# Shaping a minibinder for a mycobacterial DUF3237 protein

The target is a DUF3237 domain-containing protein from Mycobacterium. The sequence used here may represent a single domain of it.

Target sequence: MRLTYEFEWTVAAEQPSDIGRLDNGVLHHHVLPSARLIGDRLNANSVHPGTDLFRQLDDGYAAIDVRVLMQTDDGALIHVAYQGFVEPTEAFLQAVQSLTPTEFTDQSIRTTWTLTTGDPRYNWVNRAVFIGEGRLLPAGDNRLGMQHKVYRAA

The site spans several target strands, neighbouring loops and a helix. Facing it is a 71-residue minibinder, which meets the target with three strands and its second helix.

Starting binder: DDALDAARVRGYIYFIVRKGDDPDGRKAYRMLVRYQDRDGEARVVIIDFTEDEHDRVLEEVYEDFFVRRRR

The predicted pose of the binder on its target:
């Protein structure tokens, strides 16, 4: 099995709303005011604010659960969903404190992605298995954000 | 009062990292809490703790940032 690079994803996050304490952590809701997808075959921007159901787990990991509606530069709608985990490091904490980017190797951020569309120009995504690697990339205006490299399992 | 406290702290997230072991062999952790103050400025608190303090620290952070904001 090979991983083929398909696109870069960037997303900004607003300060969360606190949903509260669950059995294994605390759940937060982030509004994602903007997302951008850039690749050789896919180029899109978010058309509505997205969401991240971000769960800080008691063991130190955090769980990501993101949903965003994207529109390609040529007008197709693609629904993007991804889930995964953040394993923070000292370097990651320092970067959050100083609001600076991390390198991809500074932490472990691993995600699985589901892209869905009815547009025949892009319907190859409907049967693709995507895996992402992420890093902290602040979005300006005192906002956190993330960047992912997203690969298709071939 | 409760209304003022709720206005002073808006939205928070935290991250925990394992720092290895302390001199007594207990697991050591560092937590960073990031929140928005009343003026909209991001603030950061750093909390170092050991495994013996783990549940207490998590509960205190939850009490300070979630429960207090609901009062």

All structures and outcomes here come from computation, with predicted scores standing in for measured affinities. Each variant carries one substitution and is compared with the template, the best design so far.

## 1. L32S

What happens when serine replaces leucine in the binder's second strand?

Prediction: L32S is predicted to weaken binding. Binder L32 rests against L93, V96 and Q97 of the target helix, whereas the serine variant cannot be placed reliably. A small polar side chain probably leaves this largely hydrophobic patch uncovered. The template keeps leucine.

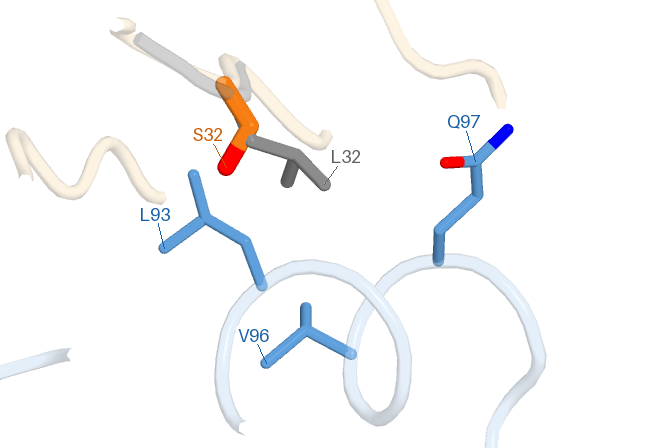
L32S, laid onto the earlier design's pose, beside target L93, V96 and Q97, with the old side chain gray, the new one orange and target residues blue. Here and below, any dashes link polar atoms that lie close in one sampled model; the description keeps to bonds found in a majority of the models.

## 2. E41R

Does reversing a charge in the binder's third strand matter?

Prediction: E41R performs about the same in silico and is not adopted. Neither side chain touches the target consistently, which may explain the indifference. Elsewhere, binder Y12 gains a backbone hydrogen bond to target D18 and binder V17 reaches target E90, while binder R69 loses its salt bridge to D18.

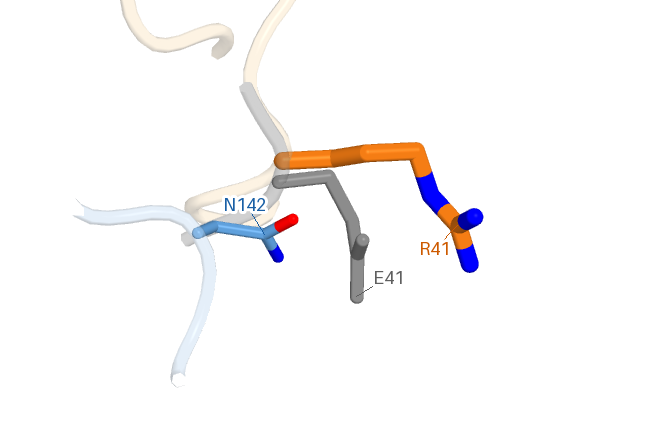
E41R with target N142.

## 3. H54K

How does lysine compare with histidine in the binder's second helix?

Prediction: H54K is superior by the score and becomes the template. Both residues hydrogen-bond to the backbone of target D58, though lysine gives up histidine's packing there. Binder R34 gains a hydrogen bond to target Q15, and binder Y62 gains one to the target R21 backbone along with contact with V26. Binder I16 leaves target G60. A flexible, positive side chain may suit the acidic loop and let the binder settle differently.

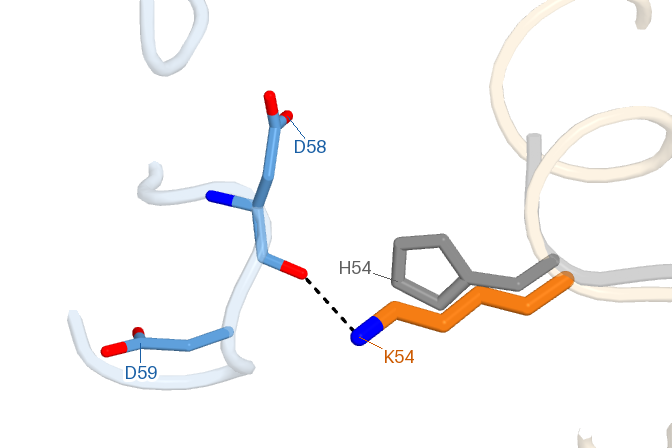
H54K with target D58 and D59.

## 4. K19V

What follows from exchanging lysine for valine in the binder's first strand?

Prediction: K19V is expected to help, and it is carried forward. Binder K19 forms a salt bridge with target E90 in the starting design but only grazes it in the current template. Valine sits against E90. With little charge pairing left to lose, a compact side chain that favors strands may be the better fit.

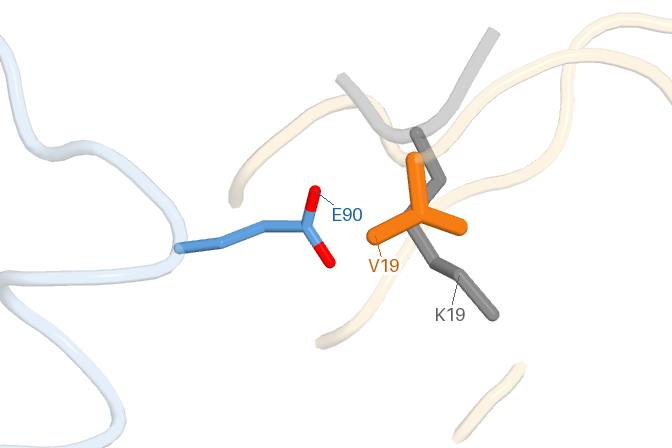
K19V with target E90.

## 5. Y14M

Can methionine stand in for this tyrosine in the binder's first strand?

Prediction: Y14M underperforms badly in silico and is discarded. Binder Y14 lies against target V26 and Q56, with a backbone hydrogen bond to Q56. Methionine retains only the Q56 packing. Binder Y62 also loses its contacts with target G20 and R21, and binder R34 moves from target L144 to L99. The rigid tyrosine may help hold this region in register.

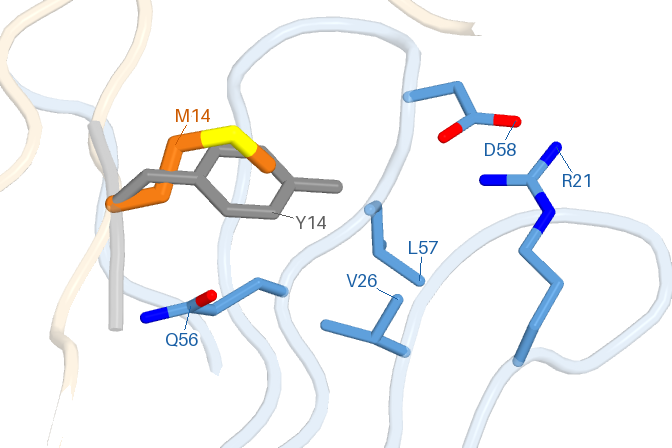
Y14M with target R21, V26, Q56, L57 and D58.

## 6. Y12F

What is the effect of removing the hydroxyl from binder Y12, on the same strand?

Prediction: The Y12F variant is expected to be a much weaker binder, so tyrosine stays. Y12 nestles against target D18 and H28 and makes backbone hydrogen bonds with both. Phenylalanine only brushes these residues and P16, and binder Y14 loses its backbone bond to target Q56. Because the lost bonds involve backbone, the hydroxyl's role may be indirect, perhaps in positioning the strand.

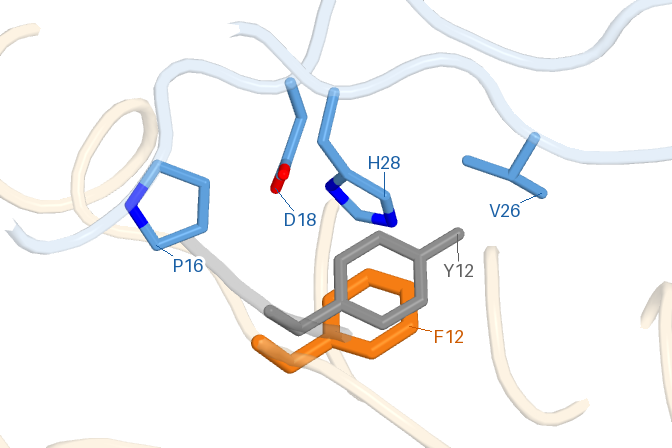
Y12F with target P16, D18, V26 and H28.

## 7. I13N

How does asparagine fare in place of isoleucine in the binder's first strand?

Prediction: I13N is predicted to weaken binding sharply and is dropped. Binder I13 fits against target P16, H28 and F54. With asparagine, no dependable arrangement of the complex emerges. These rings likely need a hydrophobic partner, and asparagine is also less inclined to form a strand.

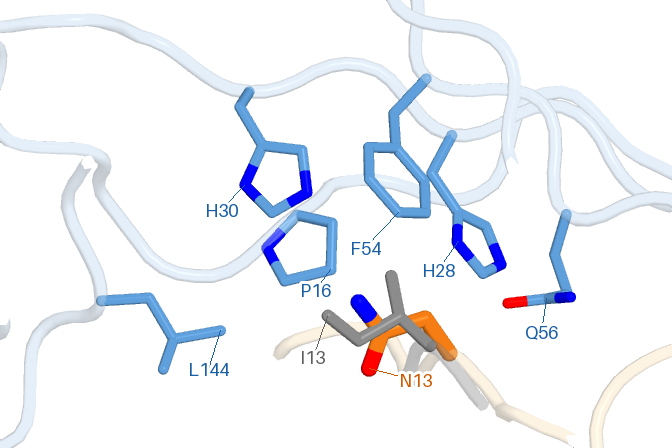
I13N with target P16, H28, H30, F54, Q56 and L144.

## 8. Y62E

What if glutamate replaces tyrosine in the binder's second helix?

Prediction: Y62E is far inferior by the score, leaving the template unchanged. Binder Y62 covers target G20, R21 and V26 and hydrogen-bonds to the R21 backbone. Glutamate keeps V26 and forms a salt bridge with R21, but loses G20 and the backbone bond. Binder F66 trades target I19 for V26, and binder Y14 loses its bond to target Q56. The new charge pair apparently cannot replace a broad ring.

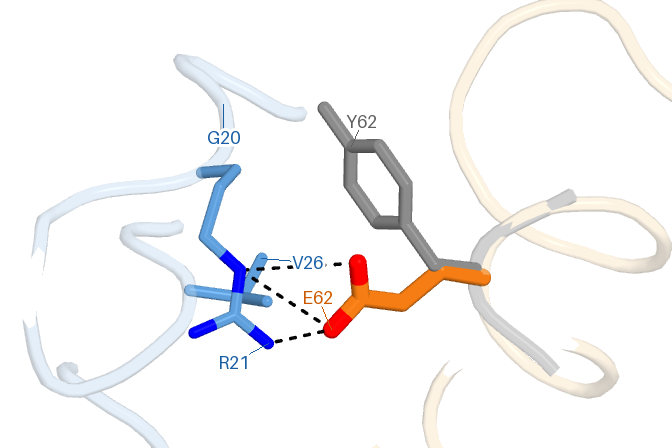
Y62E with target G20, R21 and V26.

## 9. R34Q

Can glutamine take the place of arginine in the binder's second strand?

Prediction: R34Q is expected to hurt considerably and is not kept. Binder R34 hydrogen-bonds to target Q15 and the N142 backbone while leaning on L144. Glutamine makes only glancing contact with Q15, V96, L99 and L144. Although it can form hydrogen bonds, it probably lacks the reach to connect these loops.

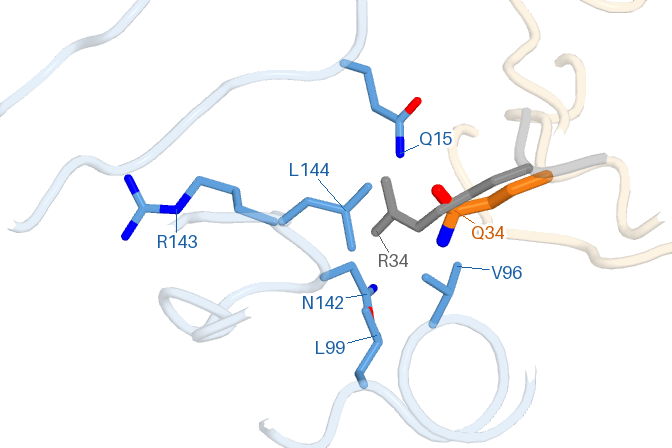
R34Q with target Q15, V96, L99, N142, R143 and L144.

## 10. R69N

What does asparagine do near the end of the binder's second helix?

Prediction: In silico, R69N underperforms by a wide margin, and arginine remains. Binder R69 lies against target D18 and forms a salt bridge with it. The shorter, neutral asparagine has no lasting target contact, suggesting that length and positive charge matter here.

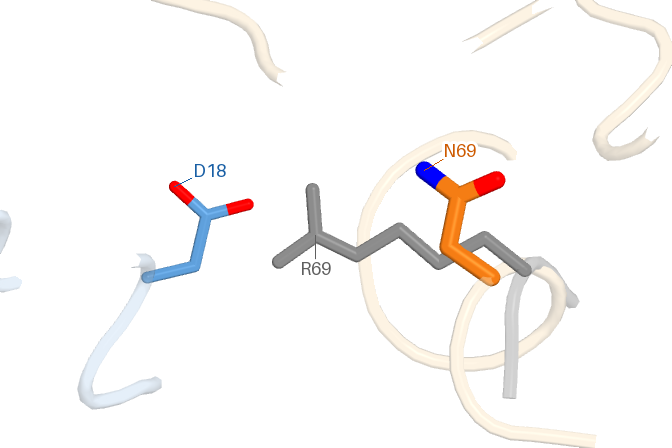
R69N with target D18.

## 11. R34V

How does valine compare with arginine at binder position 34?

Prediction: R34V is predicted to weaken binding greatly and is rejected. Arginine's links to target Q15, N142 and L144 give way to a complex whose arrangement is uncertain. Valine suits strands, but its side chain is short and cannot hydrogen-bond. As with glutamine, missing reach is a plausible cause.

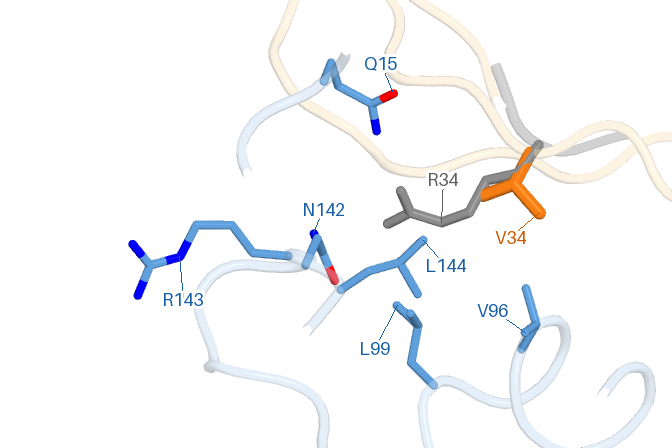
R34V with target Q15, V96, L99, N142, R143 and L144.

## 12. V17A

What comes of trimming valine to alanine in the binder's first strand?

Prediction: V17A outperforms the template in silico and replaces it. Binder V17 touches target P88, T89 and L93, and alanine keeps T89 and L93. Binder I16 meanwhile regains contact with target G60. A smaller side chain may let the strand sit more comfortably near the start of the target helix.

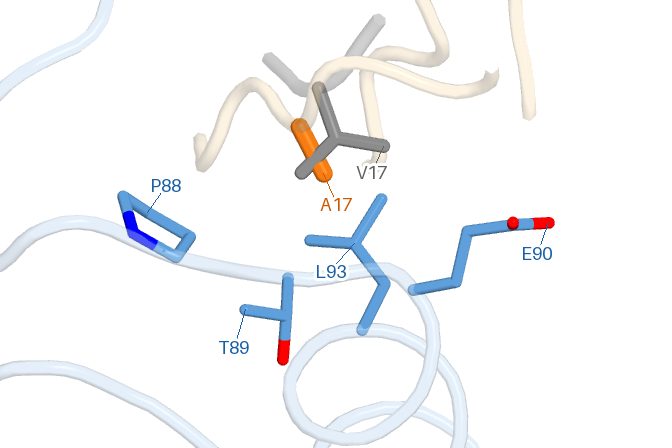
V17A with target P88, T89, E90 and L93.

## 13. Y14M

How does methionine at binder position 14 behave with A17 in place?

Prediction: Y14M is expected to hurt substantially, so the template stands. Methionine preserves the backbone bond to target Q56, but its side chain meets V96 and L144 instead of Q56, and the binder shifts. Binder I16 gains a backbone bond to Q56, while binder Y12 moves toward target Q15 and P16, losing its bonds to D18 and H28. This supports a positioning role for Y14.

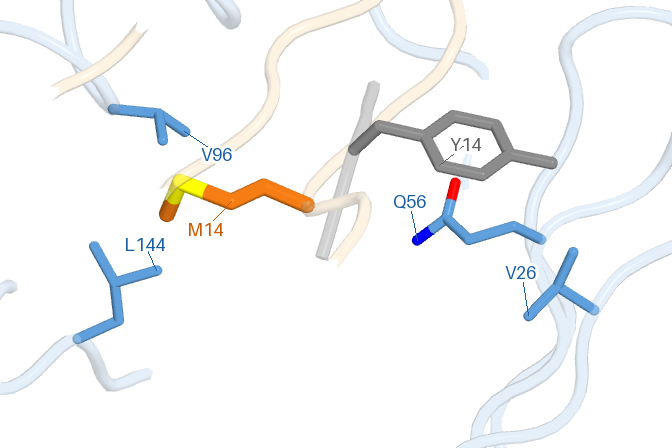
Y14M with target V26, Q56, V96 and L144.

## 14. Y12F

What does phenylalanine at binder position 12 do in the A17 template?

Prediction: By the score, Y12F is markedly inferior and is set aside. The ring still meets target D18 and H28, but only the H28 backbone bond survives. Binder Y14, R34 and K54 lose links to target Q56, L144 and D58, respectively, though binder A17 reaches target P88. Both Y12F variants lose the D18 and Q56 bonds, hinting that the hydroxyl helps align the strand.

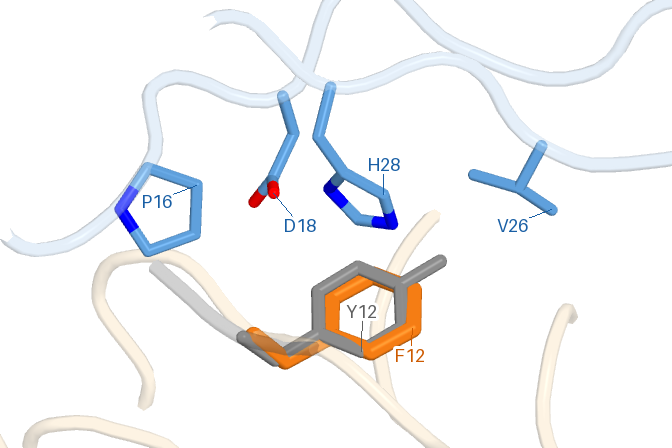
Y12F with target P16, D18, V26 and H28.

## 15. L32P

What happens with proline at position 32 of the binder's second strand?

Prediction: The L32P variant is expected to be a far weaker binder and is not retained. Leucine covers target L93, V96 and Q97, while proline yields no trustworthy placement. Like serine, it probably cannot fill that space. It also lacks a backbone NH, which may disrupt the binder's sheet.

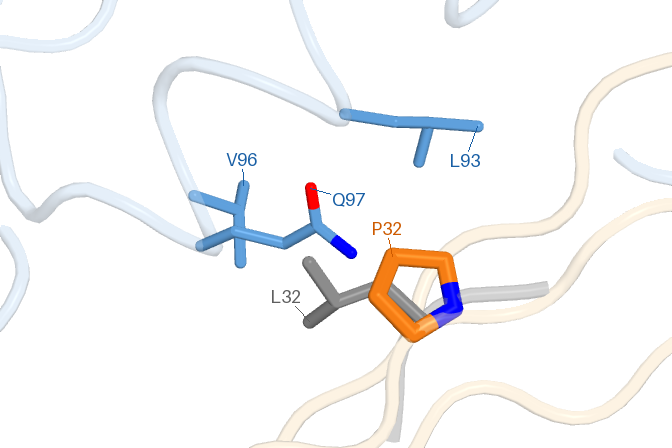
L32P with target L93, V96 and Q97.

## 16. R69L

Can leucine substitute for arginine at binder position 69?

Prediction: R69L is predicted to weaken binding severely, so R69 stays. Leucine loses the salt bridge to target D18 and finds no stable partner. Binder Y12 and Y14 lose backbone bonds to target D18 and Q56, and binder R34 swaps a bond to target Q15 for one to N142. Leucine favors helices, so its outcome, together with asparagine's, points to the missing charge and reach.

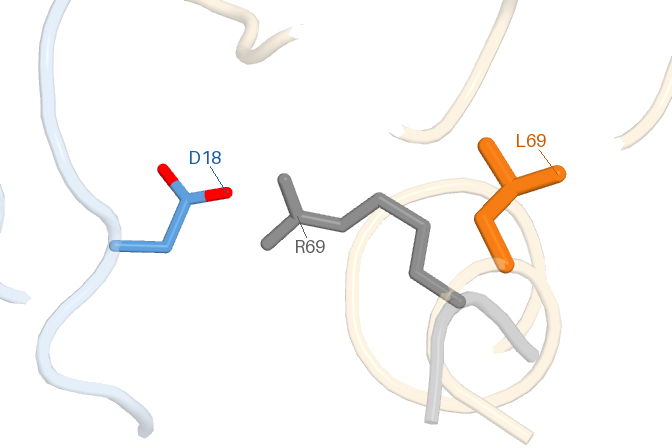
R69L with target D18.

## 17. Y14F

Does the hydroxyl of binder Y14 make a difference?

Prediction: Y14F underperforms heavily in silico and is not adopted. Phenylalanine keeps contact with target Q56 and adds V26, but loses the backbone bond to Q56. Despite some new packing elsewhere, binder Y12 loses its bond to target D18, and binder R34 its bonds to target Q15 and N142. A ring alone seems insufficient, though the contacts do not reveal what the hydroxyl does.

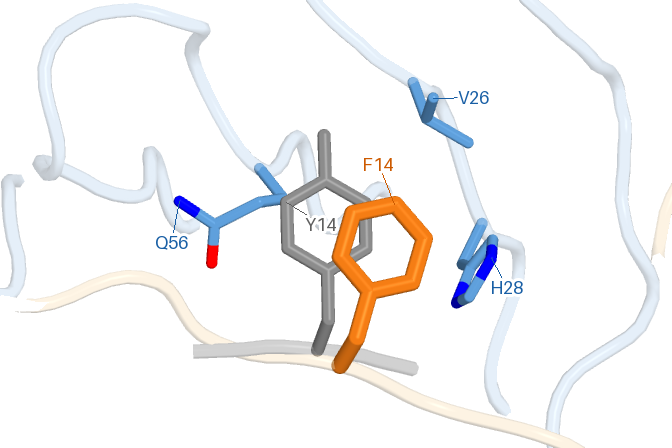
Y14F with target V26, H28 and Q56.

## 18. A42I

What results from enlarging alanine to isoleucine in the binder's third strand?

Prediction: A42I is predicted to strengthen binding and joins the template. Binder A42 has no regular target contact, whereas isoleucine reaches target Q15 and N142. Binder R34 adds a hydrogen bond to N142, while binder Q36 loses contact with Q15. The larger, strand-favoring side chain may fill a gap and steady the neighbouring arginine.

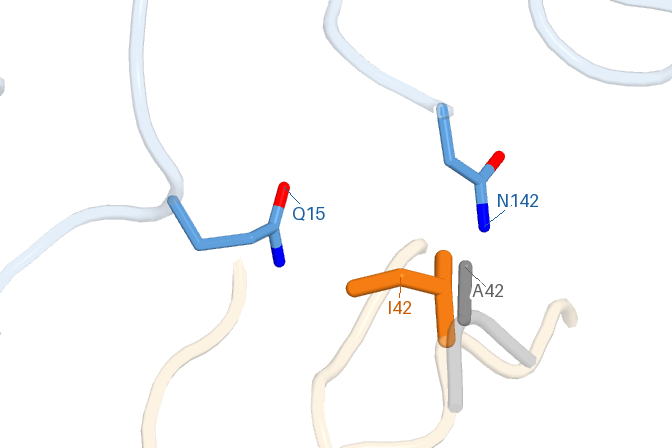
A42I with target Q15 and N142.

## 19. Y14M

How does methionine at binder position 14 fare alongside I42?

Prediction: Y14M is much inferior by the score, and tyrosine is retained. Y14 rests on target Q56 and bonds to it through the backbone, but the methionine variant has no reliable placement. The similar outcome in three templates suggests that tyrosine's positioning role persists as its surroundings change.

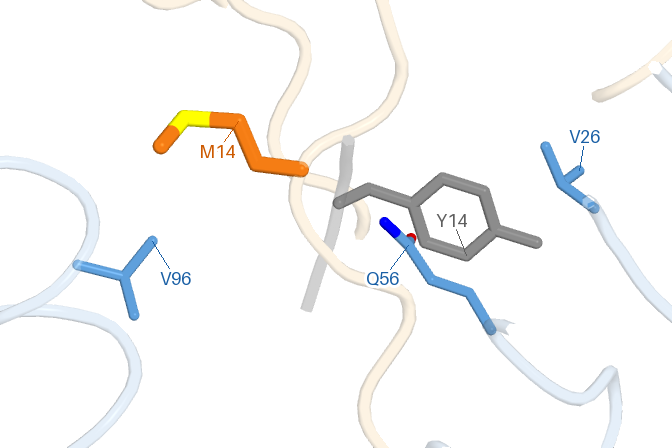
Y14M with target V26, Q56 and V96.

## What does this target want from a binder?

The best design is the variant from trial 18, combining H54K, K19V, V17A and A42I. It is expected to be a far stronger binder than the starting design, and its interface is modelled with confidence.

Final binder: DDALDAARVRGYIYFIARVGDDPDGRKAYRMLVRYQDRDGEIRVVIIDFTEDEKDRVLEEVYEDFFVRRRR

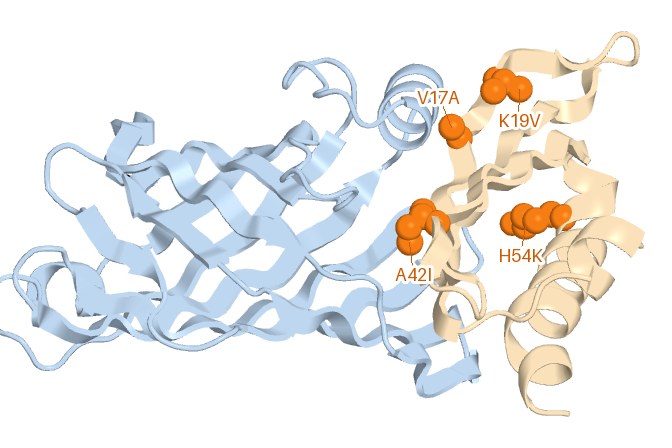
The whole final complex, with the target pale blue, the binder pale orange and side chains that differ from the start shown as orange spheres.

The predictions favor a first strand held by backbone hydrogen bonds to target D18, H28 and Q56, with tyrosines at binder positions 12 and 14. They favor hydrophobic side chains at binder 13, against target P16 and H28, and at binder 32, against the target helix. Binder F15 and F66 also cover target surface, though neither is varied here.

Around this core, the predictions favor long, positive side chains: binder R34 for target Q15 and N142, R69 for target D18, and K54 for the target D58 backbone. Binder Y62 supplies a broad ring over target G20, R21 and V26. Size preferences are local, with small alanine at binder 17, compact valine at 19 and bulkier isoleucine at 42.

The changes to avoid, according to the predictions, are polar residues at binder 13 or 32, proline at 32, shorter neutral replacements for R34 or R69, and trading Y62 for a salt bridge. At positions 12 and 14, even phenylalanine is expected to be a poor substitute for tyrosine.